Q: The target is a nitroreductase family deazaflavin-dependent oxidoreductase from a Deltaproteobacteria bacterium.

Target sequence: MAKWRNVTRIHRAVYRLSGGRLGARLAGIPMLLLSTVGRKSGLRRTVPLAYLADGDDFVVVASNGGQEVDPAWWRNLQQDPQAQVQVGAQTLQAKARLASPAERARLWPLLTQANPAWAAYEKNTKRPIPVVVLGRTA

Starting binder sequence: QSAFEKLARLLERRFEEQYPGASPETREKFEDHKDEFLAQFPLVDNPRDREEALEFFFEVFKRILEEEQ

This is the structural model for those sequences.
């Protein structure tokens, strides 16, 4: 049960190195840091992701740069949907799920307006690109 | 060269400068982080935003090394 004990130390290190701004915005794009449990190692894995806020949820896109395989962070979440999300100085616990078809239909136009690269990736891949909802847990 | 290829090249150069003689494990972590980062941030085409991206990348990379030792 010690594998999450380091989360607080890591938050402090990232927070201090960045001055609390890491993962807020980069080149005008809202960014978060997503931490998942590595499906092979059992160790924590951290990735920066562009996101869209949807109410209290954070929406991320498993585009993997248009590649035909899912990114490691999404494969990790399919095995263990518990995640940590850092936005700016705020850190919270979240549970990942795939957007429902209705949610995807609503969200995809908003996502591609915010980041047109995702529309291009969709055109260039046969894989349906997952839209992932990170819901805050209590 | 595309903005993507330019950023990838600059990431590699900065890695070689900051982590000379990196272990195979450290190299693997860099490559994984680079692939995931570039998938999220492909179109940075001015020098200031590109430098900000490089700085952000390596701040996150330091965290990855601390977590995954």
């Amino acid at each position: 049960m010690a594998k999450w004990r380091n989360v607080t130390r890591i938050h402090r290190a990232v927070y201090r190195l960045s001055g609390g701004r890491l993962g807020a915005r980069l080149a005008g794009i809202p960014m978060l840091l997503l931490s998942t449990v590595g499906r092979k190692s059992g160790l924590r894995r951290t990735v920066p992701l562009a996101y869209l806020a949807d109410g209290d949820d954070f929406v991320v896109v498993a585009s993997n740069g248009g590649q035909e395989v899912d990114p490691a962070w999404w494969r990790n979440l399919q095995q263990d949907p518990q995640a940590q999300v850092q936005v700016g100085a705020q850190t919270l616990q979240a549970k990942a799920r795939l957007a429902s078809p209705a949610e995807r239909a609503r969200l995809w136009p908003l996502l591609t307006q915010a980041n047109p690269a995702w529309a291009a990736y969709e055109k260039n891949t046969k894989r349906p690109i997952p839209v992932v909802v990170l819901g805050r847990t209590a | 060269q595309s903005a993507f290829e330019k950023l990838a090249r600059l990431l590699e150069r900065r890695f070689e400068e900051q982590y000379p003689g990196a272990s195979p494990e450290t190299r693997e972590k860099f490559e994984d982080h680079k692939d995931e980062f570039l998938a999220q941030f492909p179109l940075v085409d001015n020098p200031r935003d590109r430098e900000e991206a490089l700085e952000f990348f390596f701040e996150v990379f330091k965290r990855i090394l601390e977590e995954e030792q």

A: Every structure and effect here is a computed prediction, with no experiment to confirm it.

Q: Binder Glu25 has no steady target contact, and Ala39 rests against target Asn64. Which direction does affinity move with glutamate 25 to arginine and alanine 39 to asparagine?

A: Downward, in the prediction. Asn39 hydrogen-bonds to target Asn64 and reaches Gly65, Arg25 finds no partner, and the binder shifts position. The added contacts don't explain the loss, and neither replacement can be blamed alone.

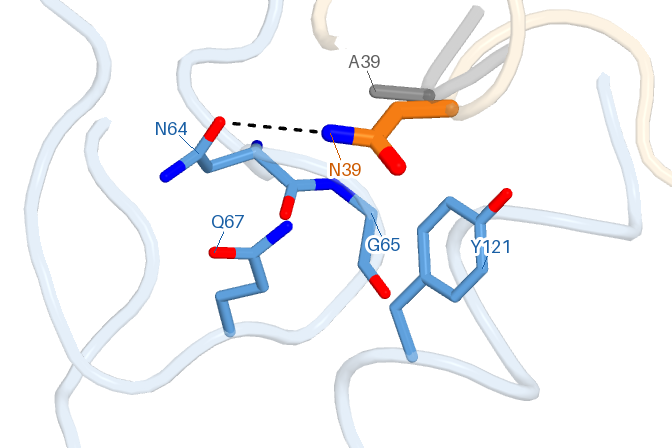
Alanine 39 to asparagine, with the old side chain gray, the new one orange, and target Asn64, Gly65, Gln67 and Tyr121 blue. Only one of the repeated predictions is pictured each time, with dashes for its possible hydrogen bonds; the text counts only contacts that most of the models share.

Q: Binder Leu43 sits in a loop without a lasting target contact. If the baseline acquires leucine 43 to asparagine, where would binding go?

A: Probably nowhere; it is predicted to stay about flat, and the baseline stands. Asn43 also has no steady partner, which may explain the tolerance. The binder shifts, and its Ala39 backbone gains a hydrogen bond to target Tyr121.

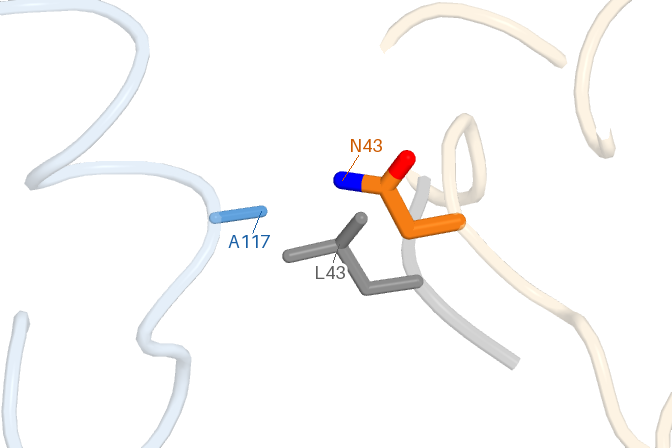
Leucine 43 to asparagine, with target Ala117.

Q: Binder Ala39 meets target Asn64, Gln40 touches Leu49 and hydrogen-bonds to the Ala50 backbone, Phe41 lies against Leu26, Ala27 and Ile29, and Ala53 grazes Leu26. Should alanine 39 to methionine, glutamine 40 to tyrosine, phenylalanine 41 to leucine and alanine 53 to isoleucine count as a gain-of-binding variant?

A: No, predicted binding falls sharply, and the binder has no reliable placement. Losing the glutamine amide or the aromatic ring could matter, as could crowding, but the causes can't be separated.

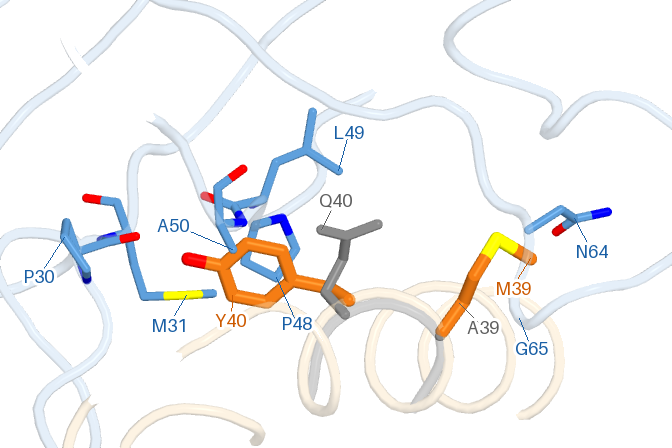
Glutamine 40 to tyrosine and alanine 39 to methionine, overlaid on the baseline pose near target Met31, Pro48, Leu49, Ala50 and Asn64.

Q: Binder Glu68, on helix 3, forms a salt bridge with target Arg45. Which way does affinity move with glutamate 68 to phenylalanine?

A: Steeply downward, as modelled, with no dependable pose. A bulky, uncharged ring cannot pair with arginine as a carboxylate does, which is a plausible cause.

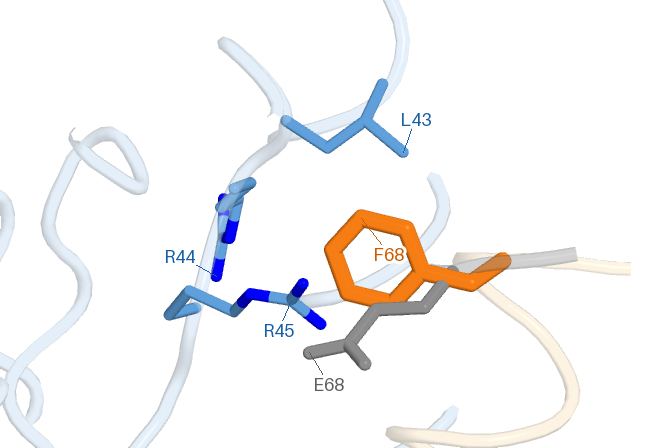
Glutamate 68 to phenylalanine, overlaid on the baseline pose near target Leu43, Arg44 and Arg45.

Q: Binder Ile64 brushes target Thr46, and Glu67 hydrogen-bonds to it. Suppose the baseline takes isoleucine 64 to tyrosine and glutamate 67 to alanine. Where would binding go?

A: Far down, most likely; the modelled complex becomes uncertain. Alanine cannot make that hydrogen bond and tyrosine may be too large here, so either could be responsible.

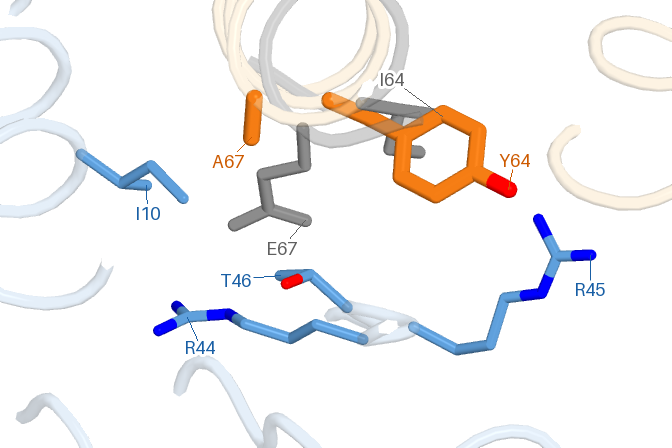
Isoleucine 64 to tyrosine and glutamate 67 to alanine, overlaid on the baseline pose near target Arg44, Arg45 and Thr46.

Q: Binder Ala39, on helix 2, still rests against target Asn64. Is alanine 39 to tyrosine a gain-of-binding variant?

A: No, it is predicted to lose binding, and its placement is unclear. The target loop around Asn64 may leave too little room for a large ring.

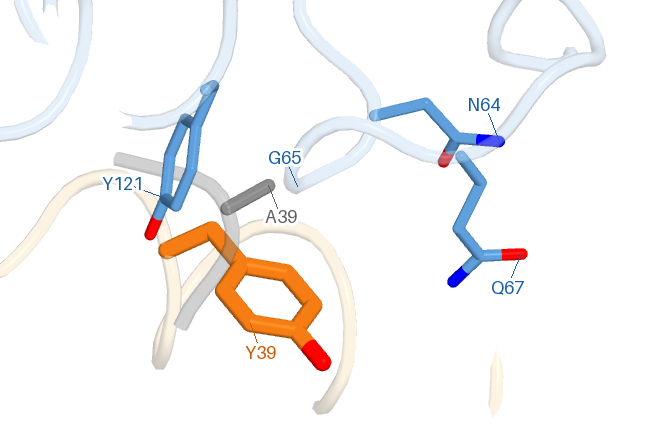
Alanine 39 to tyrosine, with target Asn64, Gly65, Gln67 and Tyr121.

Q: Binder Ala39 has that same contact, while Val44, in the loop, has no steady one. Which direction does affinity take with alanine 39 to asparagine and valine 44 to isoleucine?

A: Upward, by prediction, and this becomes the baseline. Asn39 nestles against target Asn64 and Gly65, its backbone hydrogen-bonding to Tyr121, while the longer Ile44 reaches Ala27. A compact amide may suit that polar loop, but Asn39 also appeared in a weaker variant, so the credit belongs to the pair.

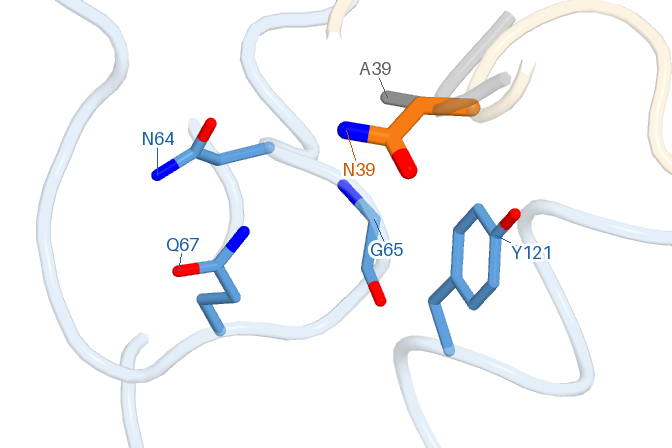
Alanine 39 to asparagine, with target Asn64, Gly65, Gln67 and Tyr121.

Q: Binder Glu25 remains without a partner, and Ile64 lightly touches target Thr46. With glutamate 25 to arginine and isoleucine 64 to threonine, where would binding head?

A: Downward, according to the prediction. Arg25 makes no steady contact, Thr64 still just grazes target Thr46, and binder His33 loses touch with target Pro48. The smaller, polar threonine may support the helices less well, though its effect isn't isolated.

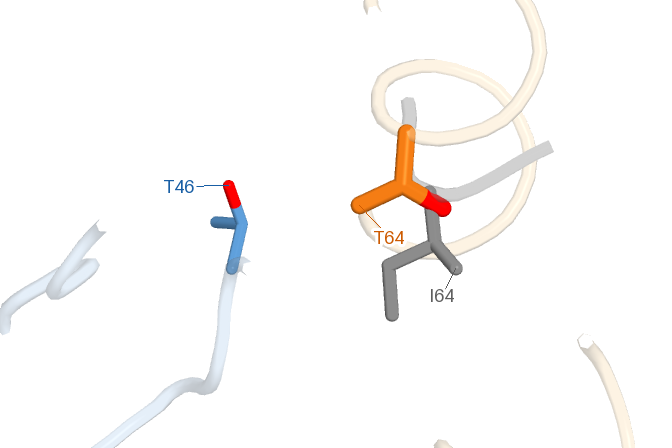
Isoleucine 64 to threonine, with target Thr46.

Q: Binder Glu36 lies against target Val47 and hydrogen-bonds to Trp73. Should glutamate 36 to arginine be considered a gain of binding?

A: No, the predicted loss is large, and no trustworthy pose emerges. Arginine cannot accept a hydrogen bond from tryptophan, and it would bring positive charge near target Arg45, probably a poor match.

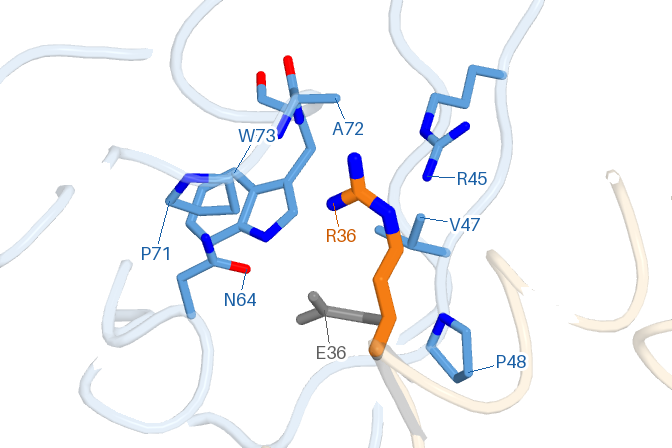
Glutamate 36 to arginine, overlaid on the baseline pose near target Arg45, Val47 and Trp73.

Q: Binder Glu55 has no steady contact, while Glu67 now forms a salt bridge with target Arg44 and a hydrogen bond with Thr46. Which way does affinity go with glutamate 55 to asparagine and glutamate 67 to phenylalanine?

A: Sharply downward in the prediction, with the binder's position unresolved. Losing both polar links at position 67 is the likelier cause, although Asn55 may contribute.

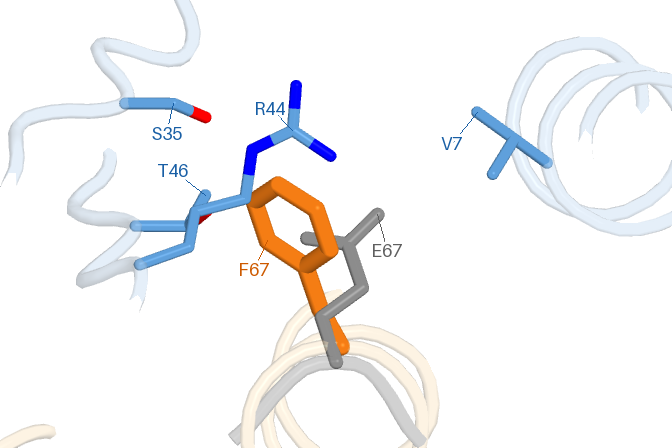
Glutamate 67 to phenylalanine, overlaid on the baseline pose near target Ser35, Arg44 and Thr46.

Q: Binder Glu36 and Glu67 keep those contacts, Phe41 covers target Leu26, Ile29 and Met31, and Ala53 meets Leu26. Suppose we add glutamate 36 to isoleucine, phenylalanine 41 to threonine, alanine 53 to tryptophan and glutamate 67 to aspartate. Where would binding move?

A: Far downward, most likely, as no convincing complex is predicted. The variant removes a hydrogen-bond acceptor, shrinks a hydrophobic anchor, adds bulk and shortens an acid, any of which might hurt.

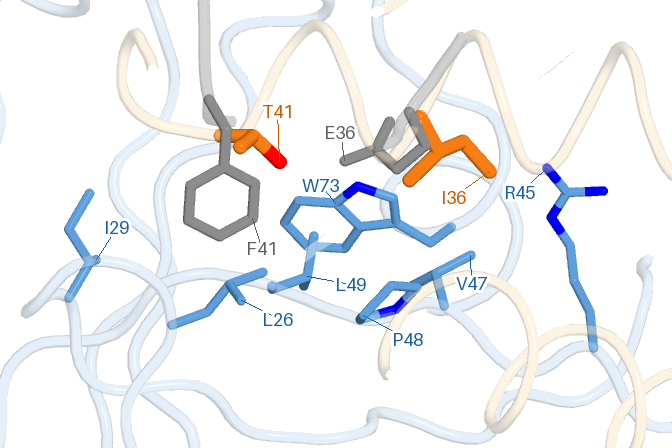
Glutamate 36 to isoleucine and phenylalanine 41 to threonine, overlaid on the baseline pose near target Leu26, Ile29, Val47 and Trp73.

Q: On helix 3, binder Asp49 touches target Ala27 and Glu52 touches Leu26. Does aspartate 49 to lysine with glutamate 52 to asparagine make a gain-of-binding variant?

A: No, computed binding weakens. Neither new residue holds a contact, so the binder probably grips this target loop less well. The added positive charge near target Arg25 may also be unwelcome.

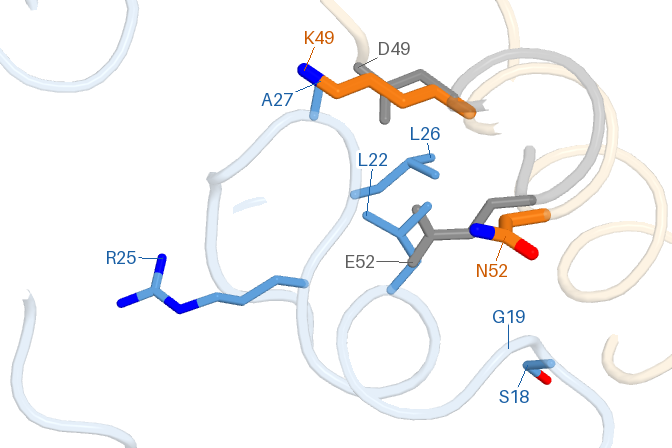
Glutamate 52 to asparagine and aspartate 49 to lysine, with target Arg25, Leu26 and Ala27.

Q: Binder Phe41 covers target Leu26, Ile29 and Met31. Binder Arg63 touches target Leu33, hydrogen-bonds to Gln86 and sits near the like-charged Arg44. Which direction does affinity move with phenylalanine 41 to asparagine and arginine 63 to lysine?

A: Downward, as predicted. Lys63 keeps the Leu33 and Gln86 contacts, but Asn41 only skims the target, which suggests the lost ring matters more. Binder Asn39 and Gln40 find new hydrogen bonds around target Asn64, Gly65 and Gln67, yet Gln40 loses its bond to the Ala50 backbone.

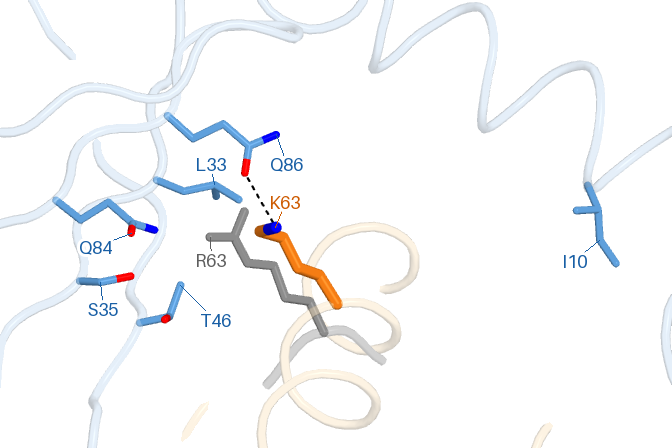
Arginine 63 to lysine, with target Leu33, Thr46 and Gln86.

Q: Binder Phe37, on helix 2, leans on target Leu26. If the baseline acquires phenylalanine 37 to isoleucine, where would binding go?

A: Upward, the prediction says, making this the baseline. Ile37 contacts target Pro48 instead, binder Gln40 gains a hydrogen bond to the Pro48 backbone, and Phe41 reaches Ala27. Binder Asp49 and Ala53 lose their contacts, but the smaller, branched side chain may let helix 2 sit better against the target strand.

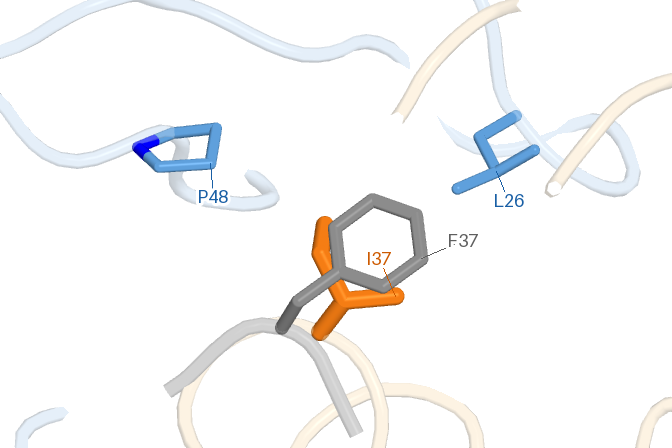
Phenylalanine 37 to isoleucine, with target Leu26 and Pro48.

Q: Binder Glu25 and Asp35 lack steady contacts, His33 touches target Pro48, and Phe56 lies against Leu26, Met31 and Pro48. Is glutamate 25 to arginine, histidine 33 to glutamine, aspartate 35 to glutamate and phenylalanine 56 to tyrosine a gain-of-binding variant?

A: Yes, it gains predicted binding and becomes the baseline. Tyr56 keeps the ring's contacts and adds target Gly23 and Arg25, and Gln33 stays on Pro48. Binder Arg25 brushes target Leu43 and Arg44, while Glu35 brushes Asn64 and Gln67. Elsewhere, binder Glu36 regains its bond to target Trp73, and Ile44 leaves Ala27. Tyrosine's longer reach may help, but no replacement earns the credit alone.

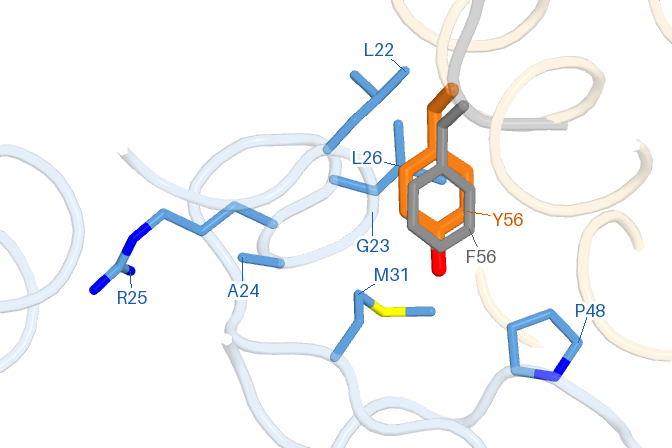
Phenylalanine 56 to tyrosine, with target Gly23, Arg25, Leu26, Met31 and Pro48.

Q: Binder Asp32 forms a salt bridge with target Arg45, Phe41 covers Leu26, Ala27, Ile29 and Met31, Tyr56 has the contacts just described, and Glu68 grazes Arg44. Which way does affinity move with aspartate 32 to glycine, phenylalanine 41 to methionine, tyrosine 56 to phenylalanine and glutamate 68 to aspartate?

A: Steeply downward in the prediction, with no settled pose. Phe56 served in earlier baselines, so suspicion falls more on the other replacements, especially glycine, which removes a salt bridge and may loosen the helix.

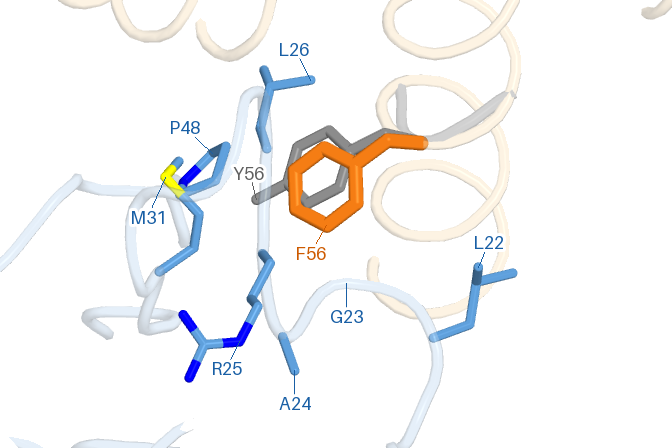
Tyrosine 56 to phenylalanine, overlaid on the baseline pose near target Gly23, Arg25, Leu26, Met31 and Pro48.

Q: Which design is best overall?

A: The current baseline, with a confidently modelled interface and far better predicted binding than the start. It carries Arg25, Gln33, Glu35, Ile37, Asn39, Ile44 and Tyr56.

Final binder sequence: QSAFEKLARLLERRFEEQYPGASPRTREKFEDQKEEILNQFPLIDNPRDREEALEYFFEVFKRILEEEQ

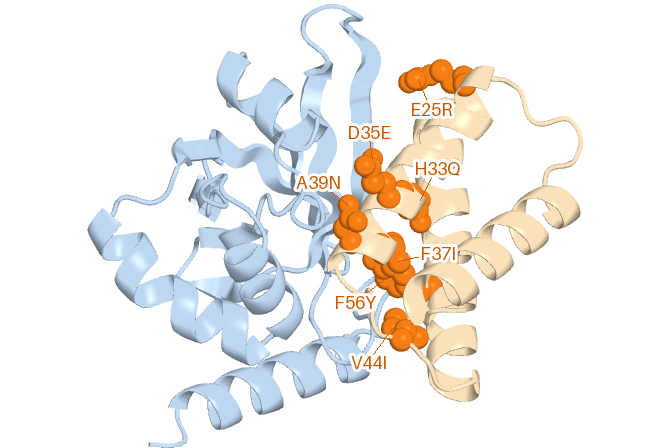
The final complex, with the target pale blue, the binder pale orange and side chains that differ from the start as orange spheres.

Q: What does this target want from a binder?

A: The predictions favor a hydrophobic center, with binder Ile37, Phe41, Tyr56 and Val60 covering the patch formed by target Leu26, Ile29, Met31 and Pro48. Position 37 does better with isoleucine than phenylalanine, while 41 and 56 appear suited to aromatic rings.

Around that center, they favor amides and acids. Binder Asn39 fits beside target Asn64 and Gly65, and Gln40 bonds to the Pro48 and Ala50 backbone. Binder Asp32 pairs with target Arg45, Glu36 bonds to Trp73, Glu67 ends up bonded to Gln86, and Glu68 lies near Arg44.

The clearest things to avoid are arginine at binder position 36, phenylalanine at 68 and tyrosine at 39, each predicted to weaken binding by itself. Replacing Phe41 or Glu67 also looks risky, although that evidence comes only from combined replacements.